Researcher: The target is a DUF4168 domain-containing protein from Tamlana: MKKLLLTLTFAVFCISSYAQENYQDRLTNYFIRAATQEFDLNKRQQRKIANARTEMAETYMETAQRQKKFLITEDGKNERNLAANKKYYDALSDIIDRPFSEIQPFLNRMRIELKNVK

The starting design is a 93-residue minibinder: MSEQTKEYLEILIEAFKLAPEEKKERLRELVEQVKENVENGISPSSKENEALFEKIIAILMNYSDLAQDIYFDFLRNGQLKTLYEVLEIVVSS

Predicted complex (target, then binder):
């Protein structure tokens, strides 16, 4: 039952946009270092991952702000975040050039490790 | 049914039970739409049904932190038929 099925989680929401952007950069830098070691990534792959993570983080921040302002429902936020996660996972598989099944154990590990990034 | 799928079913049933009746009714309606599509020959893996699954999971995400992970596991393993079968049980619980 304790299979680590949790999605990649961003720290939230009542933090200023500047503080949230800095935190997302630290998460992305950690992720890229770890992924480069795991999959032997070149600089182009690293840059593409950084761009994909920026896009996902921007979506998460936008949907959180819209929900906080009552412009979308909680269901609407969840649907948008689900789509953003799917797009990001598709991008990762394409960038790393591996089937998702080979990437998934790494992503599960990252879900734990990224929680420790301050 | 595999042991992992049984675990997923239990998690999603718990989420469904936590949902208010208004959301339960919406979930039943969405699963019925998937059922109608499947009965009319539209694959569970079609874009039309995938969009319905996303709406279903978006609701369940309010009541389970694991709902999104469960969905992606079914999706990435090509098991949207199994997900449909699980969700029929969930909304009937």
């Amino acid at each position: 039952m304790k299979k680590l099925l949790l999605t990649l989680t961003f720290a939230v929401f009542c933090i200023s946009s500047y503080a949230q952007e800095n935190y997302q950069d630290r998460l992305t830098n950690y992720f890229i270092r770890a992924a480069t070691q795991e999959f032997d990534l070149n600089k182009r792959q690293q840059r593409k991952i950084a761009n994909a993570r920026t896009e996902m983080a921007e979506t998460y921040m936008e949907t959180a702000q819209r929900q906080k302002k009552f412009l979308i429902t909680e269901d609407g936020k969840n649907e948008r975040n689900l789509a953003a996660n799917k797009k990001y996972y598709d991008a990762l598989s394409d960038i790393i050039d591996r089937p998702f099944s080979e990437i998934q154990p790494f992503l599960n590990r990252m879900r734990i490790e990224l929680k420790n990034v301050k | 049914m595999s042991e992992q799928t049984k675990e997923y079913l239990e998690i999603l049933i718990e989420a469904f039970k936590l949902a208010p009746e208004e959301k339960k009714e919406r979930l039943r309606e969405l699963v019925e739409q998937v059922k109608e599509n499947v009965e009319n020959g539209i694959s569970p893996s079609s874009k039309e049904n995938e969009a319905l699954f996303e709406k279903i999971i978006a609701i369940l995400m309010n009541y389970s932190d694991l709902a999104q992970d469960i969905y992606f596991d079914f999706l990435r393993n090509g098991q949207l038929k199994t997900l449909y079968e699980v969700l029929e049980i969930v909304v009937s619980s």

Where do they meet?

Modeller: Mainly along a helical stretch of the target. Binder helices 3 and 4 surround its Leu82, with target Asp75, Asn78 and Glu79 to one side and Asn85, Lys86, Tyr89, Asp90 and Phe100 to the other. All structures and binding effects here are a prediction model's presumably reasonable guesses, not measurements.

Researcher: The first variant pairs Y8F with K23L. Binder Tyr8 has no steady contact, while Lys23, on helix 2, forms a salt bridge with target Asp75. What is the expected effect?

Modeller: It is expected to diminish binding greatly. No reliable pose emerges. Leucine cannot keep the salt bridge, which may explain this, but the two replacements are not separated.

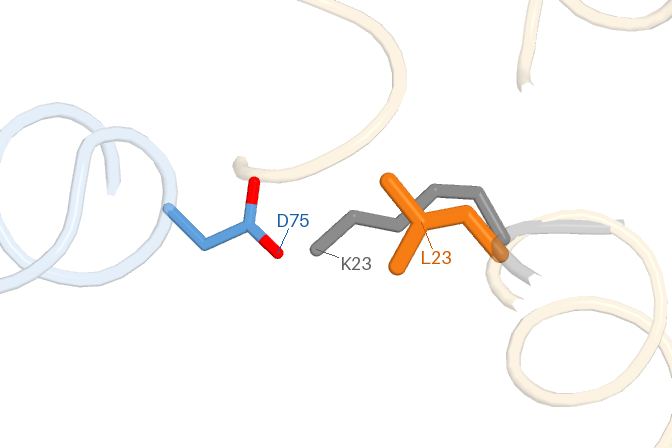
K23L laid onto the earlier pose near target Asp75, with the old side chain gray, the new one orange and the target blue. Each close-up shows one of several predicted models, with close polar atoms joined by dashes; the description keeps to bonds found in a majority of the models.

Researcher: Is binding worse or better with E10W and K23Y? Binder Glu10 has no lasting contact, and Lys23 pairs with target Asp75.

Modeller: Far worse, by prediction, again without a dependable pose. Both variants remove Lys23, suggesting that its charge matters, though each also alters helix 1.

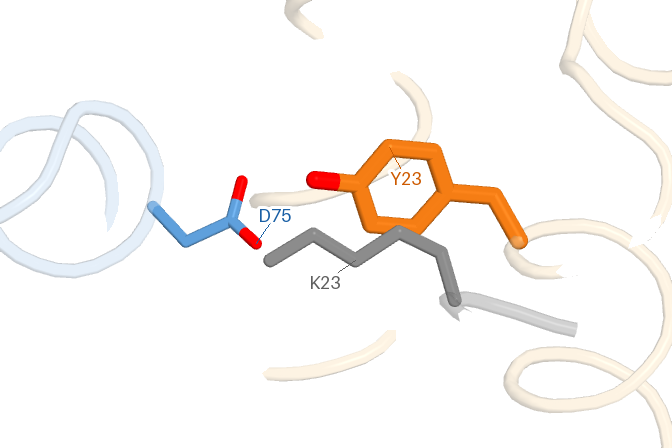
K23Y beside target Asp75.

Researcher: Binder Ile57 rests on target Leu82. Binder Arg76 hydrogen-bonds to the target's Lys86 backbone, pairs with Asp90 and lies against Phe100. Is I57D with R76E worth synthesizing for tighter binding?

Modeller: No, it is predicted to bind far worse, and its placement is uncertain. A carboxylate against hydrophobic Leu82 could be costly, as could another near acidic Asp90. Either or both may be responsible.

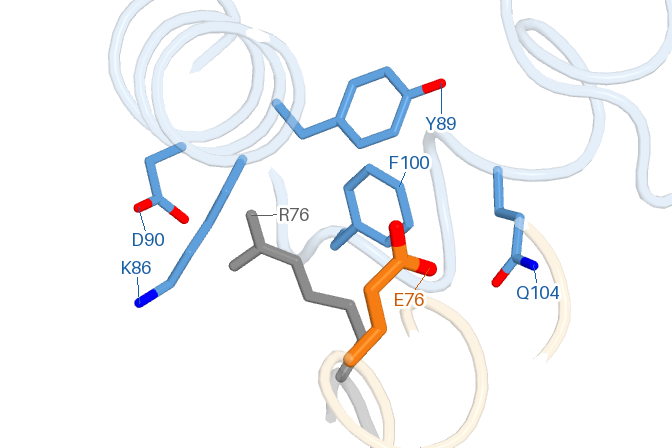
R76E laid onto the earlier pose, with target Lys86, Tyr89, Asp90 and Phe100.

Researcher: Binder Tyr71, on helix 4, also covers target Leu82. Is the effect of Y71D on affinity positive, negative or null?

Modeller: Strongly negative in the prediction, with no convincing complex. Aspartate probably removes hydrophobic cover from Leu82 and leaves a charge in its place.

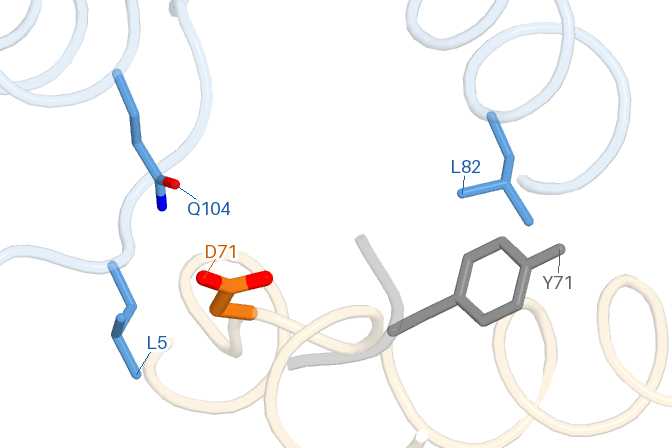
Y71D laid onto the earlier pose, with target Leu5, Leu82 and Gln104.

Researcher: One turn along, binder Leu75 leans on target Lys86. Does L75Y tighten or loosen the modelled complex?

Modeller: It tightens the modelled complex and becomes the current lead. Tyr75 keeps the Lys86 contact and also packs against and hydrogen-bonds to target Asp90, while binder Glu54 gains a salt bridge to Lys86. A ring with a polar tip seems to suit this charged patch.

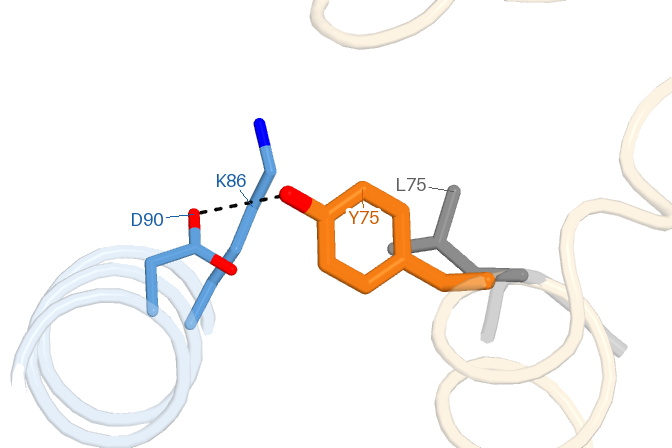
L75Y with target Lys86 and Asp90.

Researcher: In this lead, binder Tyr8 touches target Leu4, and Arg76 sits against target Tyr89 and Phe100. Does Y8L with R76Q strengthen binding?

Modeller: No, predicted binding stays about the same, so neither is kept. Leu8 has no steady contact, and Gln76 retains only Phe100. The lost contacts may contribute little, unless the replacements offset each other.

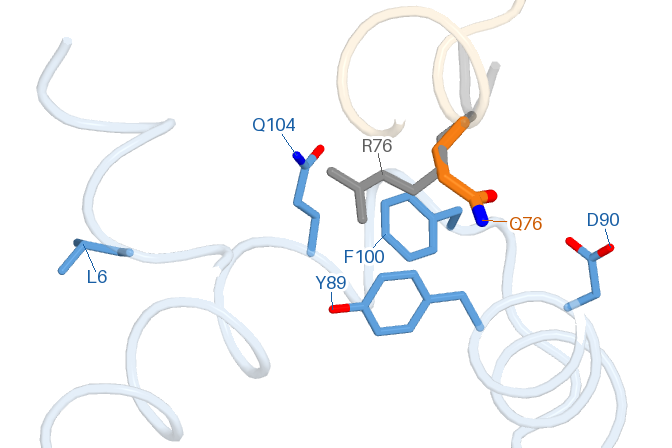
R76Q with target Tyr89, Asp90 and Phe100.

Researcher: Binder Ala58, on helix 3, nestles against target Asn78 and Glu79, its backbone hydrogen-bonded to Asn78. What should I expect from A58L?

Modeller: Binding is expected to fall sharply. The model cannot place the binder with confidence. Alanine presumably lets the helices approach closely, leaving too little room for leucine.

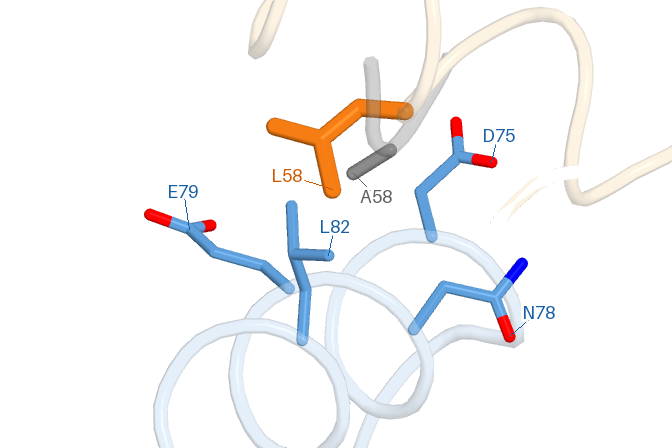
A58L with target Asp75, Asn78, Glu79 and Leu82.

Researcher: Binder Asn62 hydrogen-bonds to target Asp75 and Asn78. Is binding worse or better with N62H?

Modeller: Neither; it is predicted to be about unchanged, and the lead keeps asparagine. Histidine preserves the bonds to both partners, so it seems an adequate substitute. Its added contact with target Glu74 brings no evident benefit.

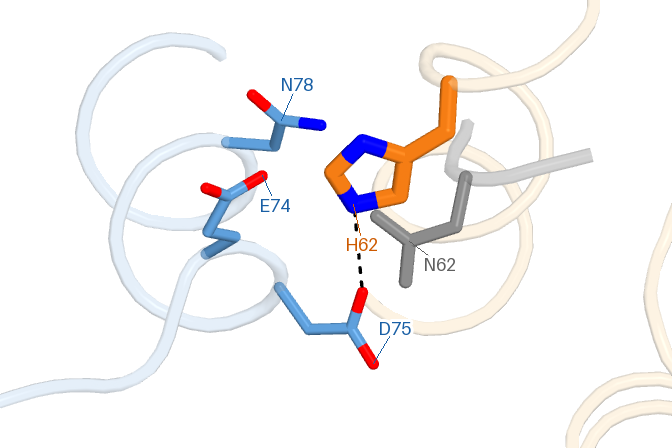
N62H with target Glu74, Asp75 and Asn78.

Researcher: Binder Lys55 forms a salt bridge with target Glu79, and binder Leu66 touches target Leu4. Is K55R with L66A worth making for tighter binding?

Modeller: Probably not; computed binding looks unchanged, and the lead stands. Arg55 maintains the bridge, while Ala66 loses hold of Leu4. Either positive side chain apparently serves, and that loop contact may be dispensable.

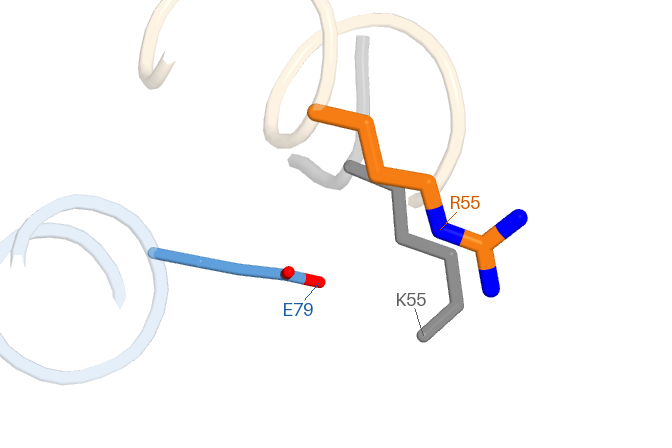
K55R with target Glu79.

Researcher: Binder Arg76 still lies against target Tyr89 and Phe100. Is the effect of R76F positive, negative or null?

Modeller: Strongly positive for predicted affinity, so R76F joins L75Y in the current lead. Phe76 packs against target Tyr89, Asp90 and Phe100. A rigid ring probably fits the two aromatic neighbours better than a flexible, charged chain does.

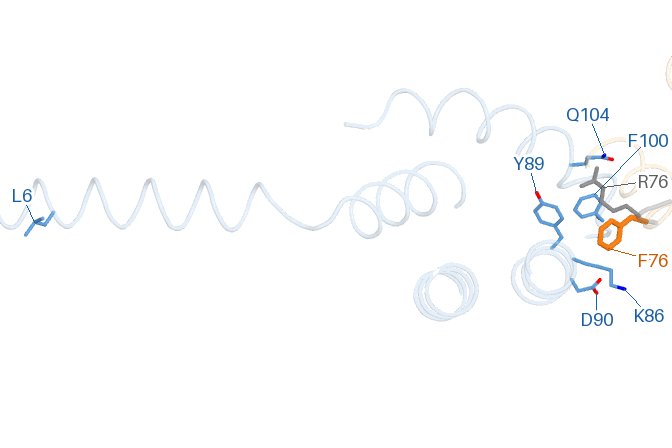
R76F with target Lys86, Tyr89, Asp90 and Phe100.

Researcher: Binder Gln68, on helix 4, contacts target Leu82 and hydrogen-bonds to Asn85. Does Q68A tighten or loosen the complex?

Modeller: Neither; the modelled complex is about as tight, and the lead stays. Ala68 only grazes target Thr7 and Leu82. The lost hydrogen bond perhaps offers little over bonding to water.

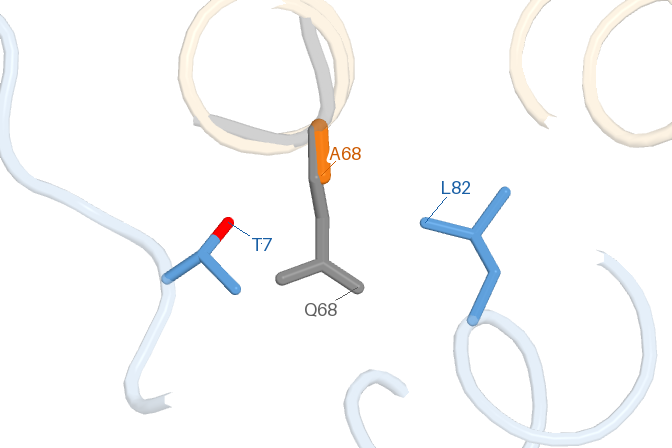
Q68A with target Thr7 and Leu82, the old binder laid onto the new pose.

Researcher: Now combine Q68A with F76Y. Gln68 has those same contacts, and Phe76 meets target Tyr89, Asp90 and Phe100. Does the pair strengthen binding?

Modeller: Yes, it strengthens predicted binding, and both replacements enter the current lead. Ala68 just brushes target Leu82. Tyr76 keeps the aromatic contacts and hydrogen-bonds to target Asp90 and the Lys86 backbone, while binder Tyr75 rests only on Lys86. Since Q68A alone changes little, the new hydroxyl is the likelier cause.

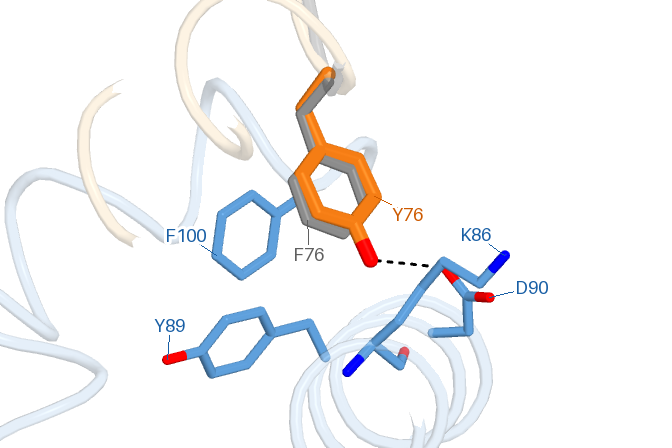
F76Y with target Lys86, Tyr89, Asp90 and Phe100, the old binder laid onto the new pose.

Researcher: What is expected from E7D with Y76L? Binder Glu7 skims target Lys2, and Tyr76 makes the contacts you just described.

Modeller: The pair is expected to diminish binding and is dropped. Asp7 has no steady contact. Leu76 still meets target Tyr89 and Phe100 but loses the hydrogen bonds, although binder Tyr75 regains its packing and bond with Asp90. Losing the ring and hydroxyl plausibly explains the decline, but E7D may contribute.

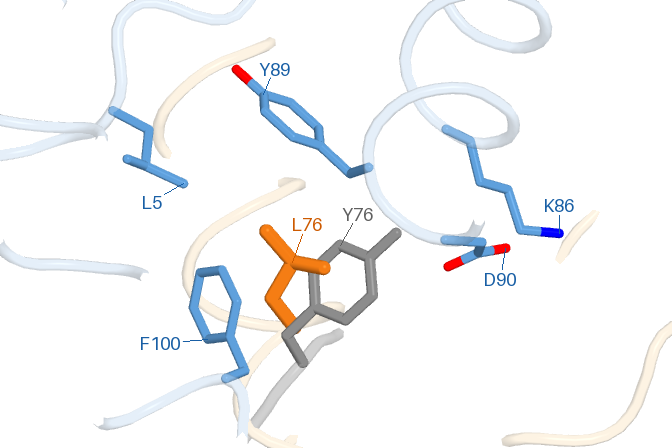
Y76L with target Lys86, Tyr89, Asp90 and Phe100.

Researcher: Binder Asn77 lightly touches target Ser101 and Gln104. Is the effect of N77E positive, negative or null?

Modeller: Essentially null in the prediction, so it is not kept. Glu77 only brushes Ser101, probably too peripheral a contact to matter.

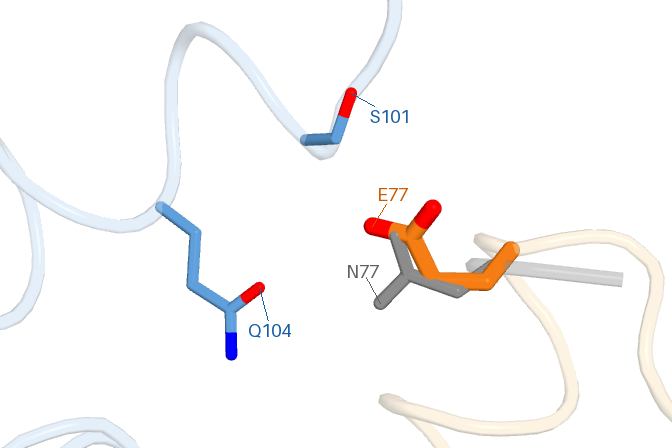
N77E with target Ser101 and Gln104.

Researcher: Binder Asp73, on helix 4, grazes target Leu4 and Gln104. Is D73S worth synthesizing for tighter binding?

Modeller: Probably not; predicted binding looks unchanged, and the lead keeps aspartate. Ser73 retains just a faint contact with Gln104, suggesting that the charge is unnecessary.

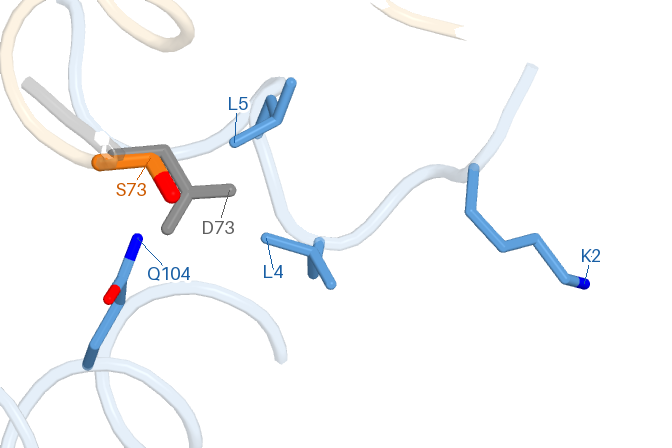
D73S with target Lys2, Leu4, Leu5 and Gln104.

Researcher: And D73Y, replacing the same aspartate beside target Leu4 and Gln104: positive, negative or null?

Modeller: About null for computed affinity, leaving the lead as it is. Tyr73 also scarcely reaches Gln104. With small and large side chains faring alike, this position seems to lie at the rim.

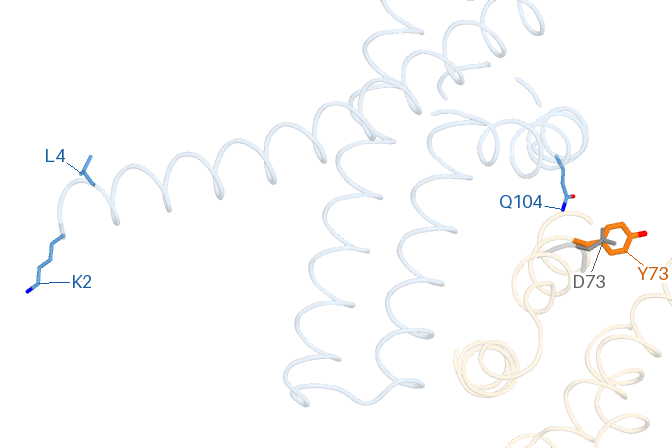
D73Y with target Lys2, Leu4 and Gln104.

Researcher: Which design is best overall?

Modeller: The one carrying Q68A, L75Y and R76Y relative to the start. It has a confidently modelled interface and is predicted to bind far better than the starting design: MSEQTKEYLEILIEAFKLAPEEKKERLRELVEQVKENVENGISPSSKENEALFEKIIAILMNYSDLAADIYFDFYYNGQLKTLYEVLEIVVSS

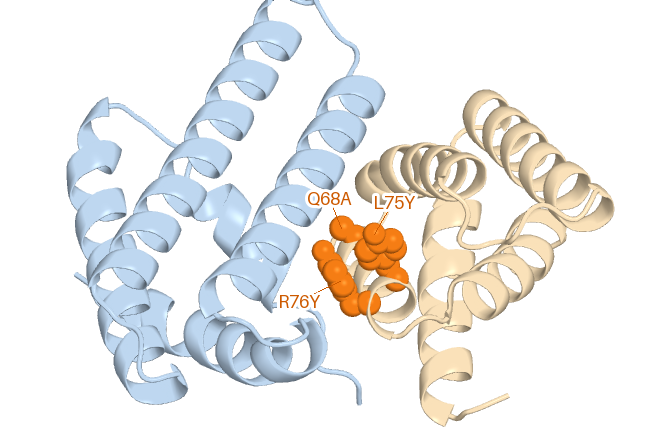
The final complex, with the target pale blue, the binder pale orange and the side chains changed by Q68A, L75Y and R76Y as orange spheres.

Researcher: What does this target want from a binder?

Modeller: The predictions favor aromatic side chains along helix 4. Binder position 76 does best with tyrosine, its ring against target Tyr89 and Phe100 and its hydroxyl reaching Asp90 and the Lys86 backbone. Tyrosine also outperforms leucine at binder position 75, against target Lys86. Binder Ile57, Tyr71 and Phe72 give target Leu82 hydrophobic cover, though only Tyr71 is tested alone.

They also favor a small residue at binder position 58, a hydrogen-bonding one at 62, and probably positive charges at 23 and 55, facing target Asp75 and Glu79. Binder positions 68, 73 and 77 tolerate the replacements tried. The predictions argue against bulk at 58 and an acid at 71 and, less certainly because those replacements come in pairs, against acids at 57 or 76, leucine in place of Tyr76, and losing Lys23.